Minibinder design against an AbiEi family antitoxin

The target was a type IV toxin-antitoxin system AbiEi family antitoxin from Microbacteriaceae.

Target sequence: MTAVLSPSRLASLLDDDDLPMAELCAARLDGELFGIGEGFAPVDQAETALLRALSVARLAGGRLIAERATAAWILGASATVPERHQFCAPLSARSRPAYPARVAVREVVIGPADCTELGGVRVTTELRTILDLVRFSEPFDERAAAMVSALADIGGLDRAHIRQVALARRNLPNKRLALRRLAFALGT

Starting binder sequence: MSKKEIEEEEIKKLDKKVIKILKKLLKRFKRRLEEVKANSGNPKLIEMLEEMIAFAKMLLKKFES

This is the structural model for those sequences.
Amino acid sequence: MTAVLSPSRLASLLDDDDLPMAELCAARLDGELFGIGEGFAPVDQAETALLRALSVARLAGGRLIAERATAAWILGASATVPERHQFCAPLSARSRPAYPARVAVREVVIGPADCTELGGVRVTTELRTILDLVRFSEPFDERAAAMVSALADIGGLDRAHIRQVALARRNLPNKRLALRRLAFALGT
Amino acid sequence: MSKKEIEEEEIKKLDKKVIKILKKLLKRFKRRLEEVKANSGNPKLIEMLEEMIAFAKMLLKKFES
């Protein structure tokens, strides 16, 4: 056991490492807790980006980076938590999820400028999340488009700048598709 | 205050709310333990409740330090 992997984890949310699931569920039914991500929070706690990030900290394991739909949910661009969380890791880092049935992990080219941090959990920035959604969502539907639009608003991103960054990419199949999806989502 | 200092304060507020919930659950577990001892005295259930009480007390000590 490595205490270094989650030294501040105990200061956040209750989960089934803390109490049996039956007791957590009973407290939720009594109106004392609400479920969020992989944990439970007091009902008088506002759901913020920080709380959403803390709710997936166990899945991140201190090394994985929340991306795509998971990042969009954490940042407030989606009201619906993903059925299976989406994380990534740098190509230079060996990362294995503790919960492989509940998370999908991609190994990607990613650097510090692509990430922000909330409660010790790394999350792709609004810009990087938009670019990943338009390149890699399957399907790219109205929900994905709404996430892209909301991320642009949350991040205060100039829509022309998003397009310019997408154009600078050299991967032709993803670039053409990404530009069409951006136009659909951002109304250009 | 830095973003990290702001987050630390928000986590402290969350921890205080979690402590309140843990105290409520601890009272509930103690009440259930007394009820089991008074009625069936099922030794497996008694052991489970005693372990839950001990763990909740340990969590409370950690947060209240």

All structures and binding outcomes here were computed predictions, and none was measured.

The first candidate combined L25A and F29Y in the binder's first helix. L25 had only grazed target L19, A27 and E32, while F29 had rested against target E23. Predicted affinity decreased, and the starting design remained the parent sequence. The candidate could not be placed reliably on the target, so its contacts were unknown. Alanine may have left a gap in the packing, but the two edits were not separated.

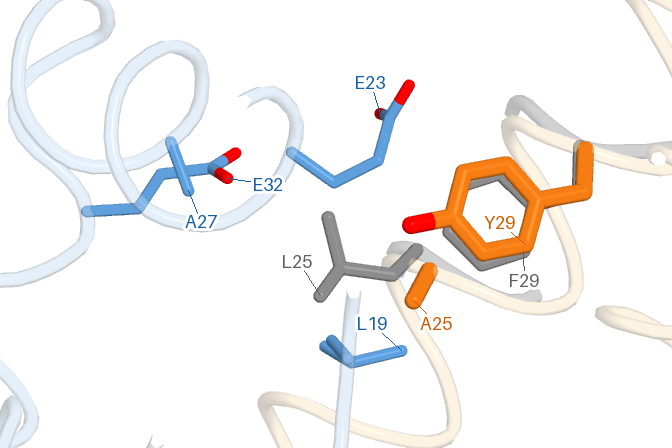
L25A and F29Y overlaid on the parent sequence's pose, with old side chains in gray, new ones in orange and target L19, E23, A27 and E32 in blue. In every panel, a dashed line is a polar contact in that particular model; some don't hold up in repeat predictions, and the text doesn't count them.

The next candidate carried K3R, near the start of the first helix, where lysine had hydrogen bonded to target T116. Predicted affinity stayed about level, and the edit was not kept. Arginine made only glancing contact with T116, suggesting that the bond contributed little.

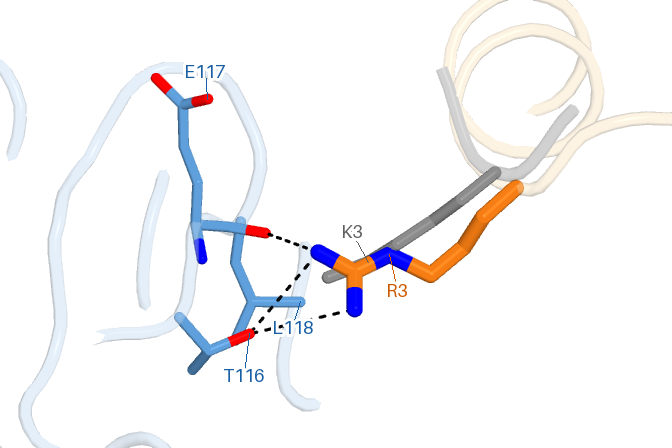
K3R beside target T116, E117 and L118.

F29W enlarged the binder ring that lay against target E23. The edit was predicted to be harmless, with no gain, and was set aside. Tryptophan contacted target L19 and E23 and hydrogen bonded to the latter, while binder F63 lost its contact with target A11. The gains and the loss may have offset each other.

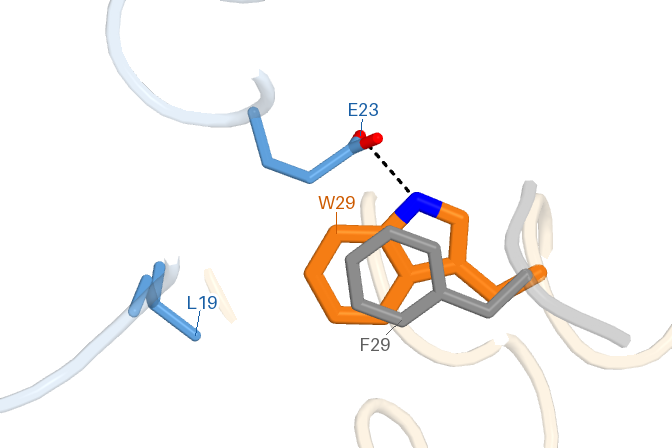
F29W with target L19 and E23.

F29Y was then paired with M52Y in the second helix. Both original residues had leaned on target E23. This candidate was expected to be a stronger binder and became the parent sequence. Y29 kept the packing and added a hydrogen bond to E23, while Y52 covered both target P20 and E23. Tyrosine plausibly suited this patch because its hydroxyl can donate to a carboxylate and its ring can stack on proline, although neither edit could be credited alone.

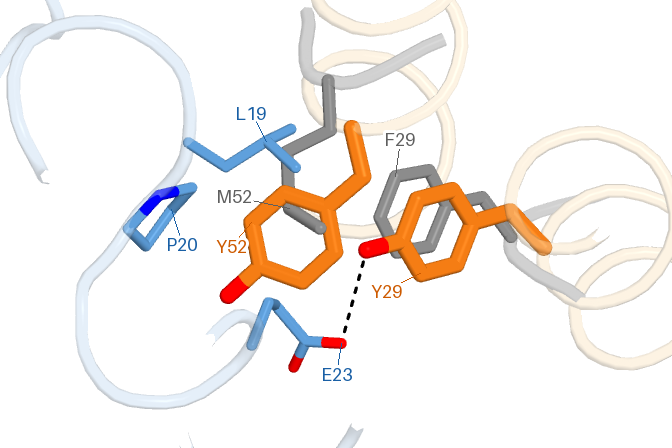
F29Y and M52Y near target L19, P20 and E23.

Another candidate combined E7A and L59I. Binder E7, in the first helix, had lain against target L50 and L118 and hydrogen bonded to the backbone of target G119. Binder L59, in the second helix, had contacted target D18 and L19. Predicted affinity decreased sharply, and both edits were dropped. I59 kept the same partners, whereas A7 merely brushed L50. The loss of glutamate's reach and hydrogen bond was the likelier cause, though isoleucine, which favors helices less than leucine, may have contributed.

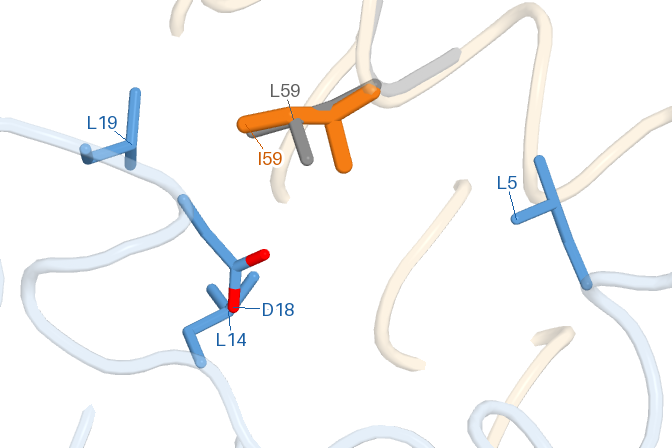
L59I with target L5, L14, D18 and L19.

K17H changed a lysine midway along the first helix. It had stretched across target P42, D44 and Q45, hydrogen bonding to Q45 and the D44 backbone. The edit was predicted to be very harmful and was not retained. No dependable bound arrangement emerged. Histidine is shorter and mostly uncharged, so it probably could not replace both the packing of lysine's long chain and the bonds at its tip.

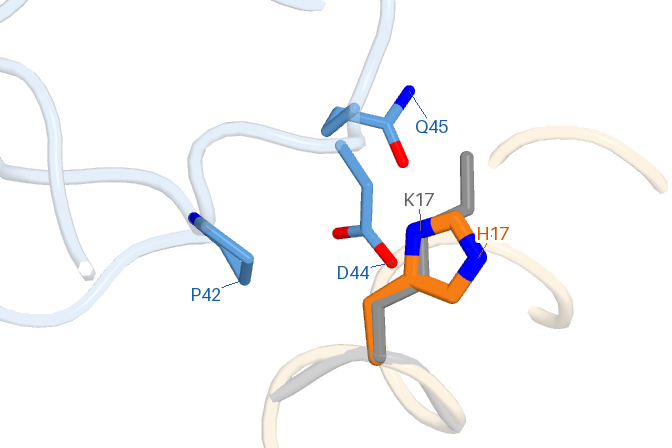
K17H beside target P42, D44 and Q45.

E7R reversed the charge of the binder glutamate that contacted target L50, L118 and G119. The candidate was expected to be a weaker binder, so E7 stayed. Arginine hydrogen bonded to the backbone of target E117 but lost the leucine packing and the G119 bond. A carboxylate can accept a hydrogen bond from a backbone amide, which arginine's side chain cannot, and this may have been the difference.

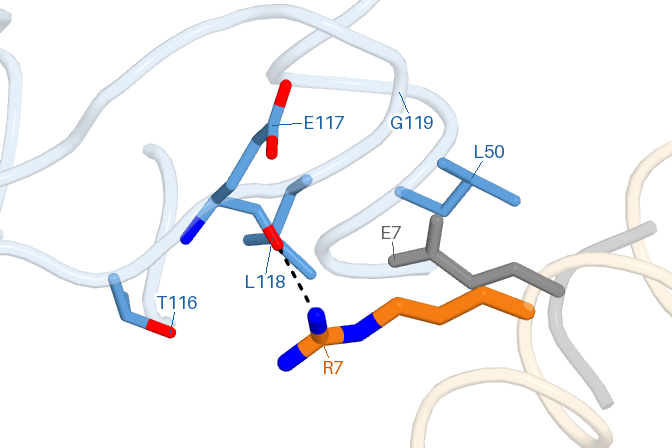
E7R with target L50 and T116 through G119.

F55K replaced a second-helix phenylalanine that had sat against target P20. Predicted affinity increased, and the edit joined the parent sequence. Lysine only skimmed target D18, L19 and P20, so the contacts did not explain the gain. Removing a bulky ring one turn from binder Y52 may have eased crowding.

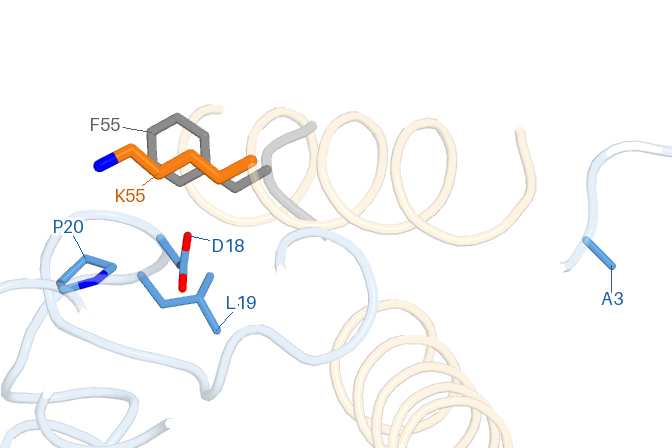
F55K near target A3, D18, L19 and P20.

L22S and R32M were tried together in the first helix. L22 had packed against target L14, and R32 had formed a salt bridge with target E23. The candidate was expected to be a much weaker binder and was discarded. S22 scarcely reached target L14, and M32 had no lasting partner. Elsewhere, binder L14 lost target P42, while binder K24, K55 and L59 gained contacts with target E32, P20 and L14, respectively. Placing a small polar serine at a hydrophobic contact was a plausible cause, but its effect was not isolated.

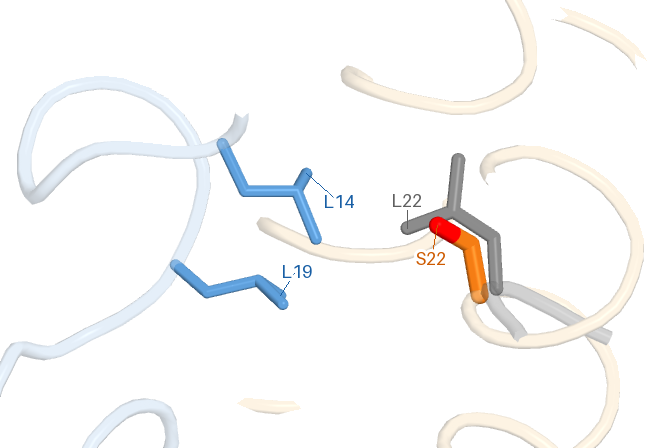
L22S with target L14 and L19.

E7K put lysine in place of the binder glutamate lying on target L50 and L118 and bonded to G119. Predicted affinity decreased greatly, and the parent sequence was unchanged. Lysine still touched L118 but bonded to the backbone of target E117. Binder I11 and F63 gained contacts with target L50 and A11, respectively, and binder R32 lost its salt bridge to target E23. All three replacements of E7 had lost the G119 bond, which supported a need for an acceptor there.

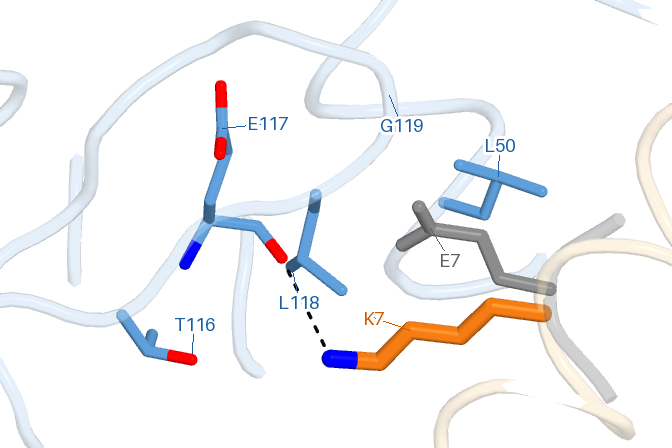
E7K with target L50 and T116 through G119.

I21V shortened by one carbon a first-helix residue seated on target L33 and P42. The edit was predicted to be helpful and was carried into the parent sequence. Valine kept both contacts. Target E32 exchanged its salt bridge with binder R28 for one with binder K24, and the bridge from binder R32 to target E23 disappeared. The smaller side chain may have let the helix settle more comfortably on this hydrophobic patch.

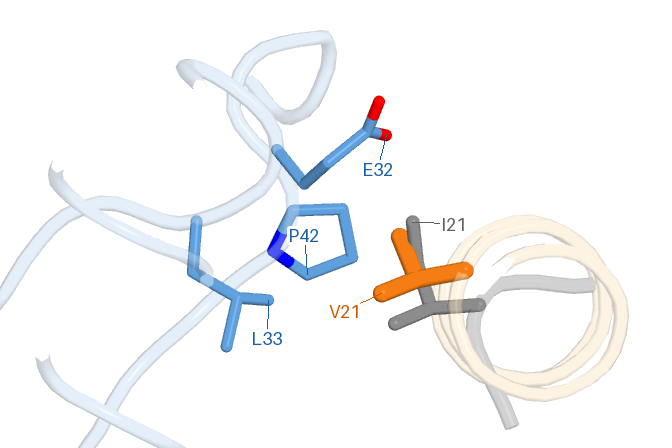
I21V beside target E32, L33 and P42.

The following candidate carried K55M and K62R in the second helix. K55 had lightly touched target D18, L19 and P20, and K62 had no consistent target contact. Predicted affinity was essentially unchanged, and neither edit was kept. M55 packed against target L19 and P20, and R62 formed a salt bridge with target D18. As with the earlier phenylalanine, closer packing from position 55 brought no evident advantage.

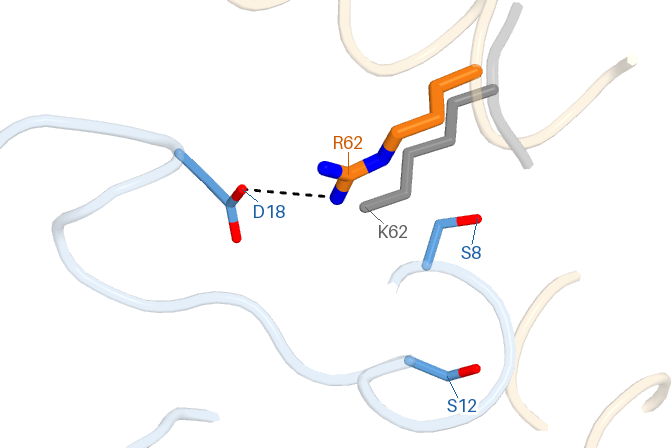
K62R with target S8, S12 and D18.

K62R was also combined with K3Y. In the parent sequence, K3 hydrogen bonded to target T116 and the backbone of target E117, while K62 lacked a regular partner. The pair was predicted to be harmless but was not adopted. Y3 made no sustained contact, and R62 just grazed target S8, A11 and D18. Either both positions mattered little or their effects cancelled.

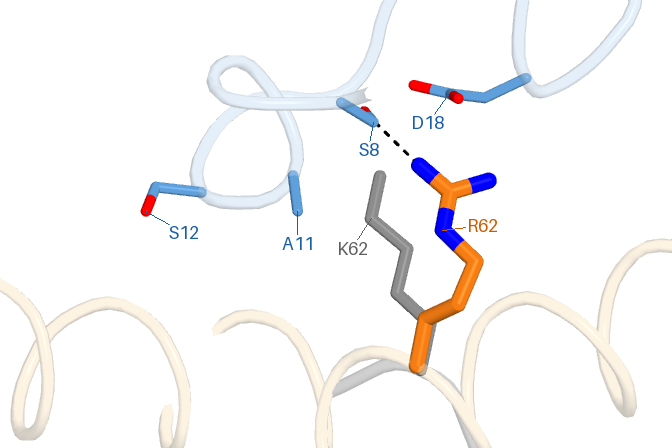
K62R near target S8, A11, S12 and D18.

K62R was then tried alone, again replacing a lysine with no stable hold on the target. Predicted affinity stayed about the same, and K62 remained. This time arginine rested on target P7, and binder F63 gained contact with target A11. R62's shifting partners across three candidates suggested a mobile side chain at the edge of the interface.

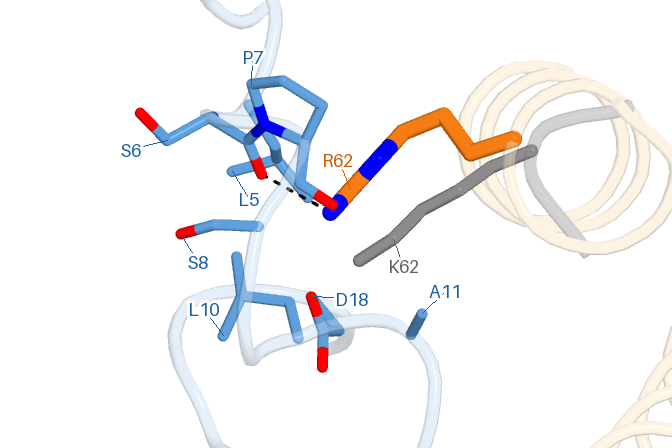
K62R with nearby target residues including P7, S8, A11 and D18.

K3Y alone replaced the binder lysine bonded to target T116 and E117. The edit was predicted to be neutral and was left out. Tyrosine again found no steady partner. Together with K3R, this implied that the lysine's bonds were dispensable, perhaps because water could satisfy the same groups.

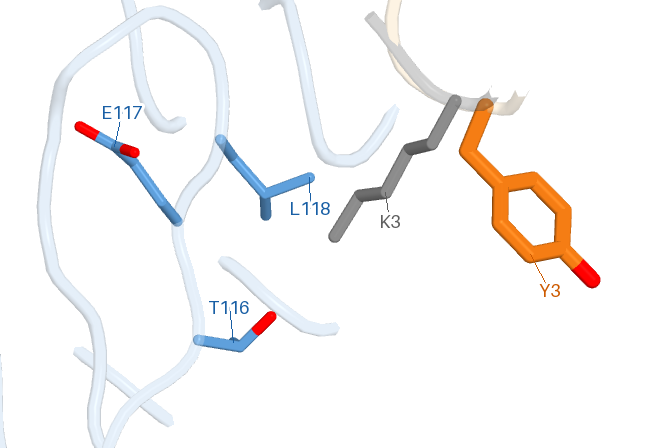
K3Y beside target T116, E117 and L118.

S65Q lengthened the binder's C-terminal loop residue, which had made no persistent target contact. The candidate was expected to bind about as well as the parent sequence and did not replace it. Glutamine likewise stayed unengaged, although binder F63 picked up target A11. The terminus probably lay outside the useful interface.

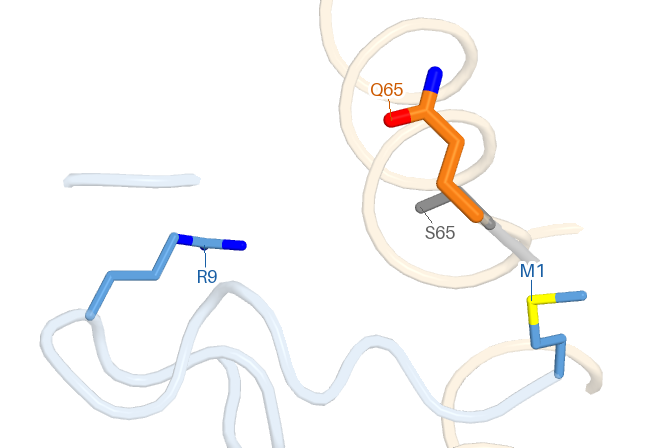
S65Q with target M1 and R9.

The best design overall carried I21V, F29Y, M52Y and F55K. It had a confidently modelled interface and was expected to be a much stronger binder than the starting design.

Final binder sequence: MSKKEIEEEEIKKLDKKVIKVLKKLLKRYKRRLEEVKANSGNPKLIEMLEEYIAKAKMLLKKFES

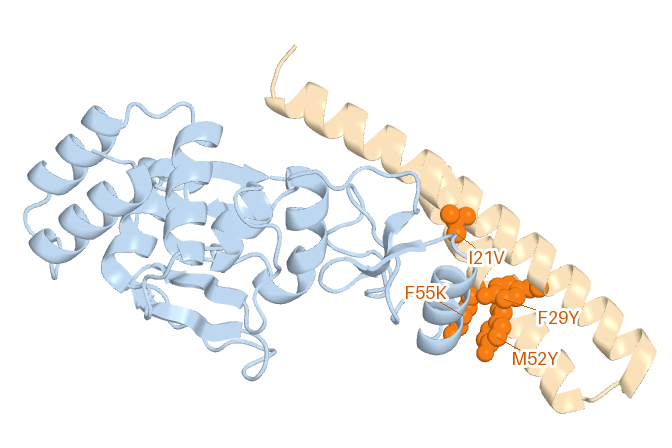
The whole final complex, with the target in pale blue, the binder in pale orange and side chains differing from the start as orange spheres.

The predictions favored a binder with two polar anchors on its first helix: glutamate at position 7, reaching past target L50 and L118 to the G119 backbone, and lysine at 17, spanning target P42, D44 and Q45. Binder L14, V18, V21 and L22 supplied hydrophobic packing around target L14, L33, P42 and L51, with valine preferred to isoleucine at 21, though binder positions 14 and 18 were never varied. Tyrosines at 29 and 52 were favored as a pair around target P20 and E23, as was a flexible, nonaromatic residue at 55. Binder K24 and R28, also unvaried, offered positive charges to target E32 and D30.

The predictions disfavored a positive charge at binder position 7, histidine at 17, and the paired edits that cut E7, L22 or L25 down to a small residue. The edits tried at binder positions 3, 62 and 65 made little difference, and added contacts alone were a poor guide to predicted affinity.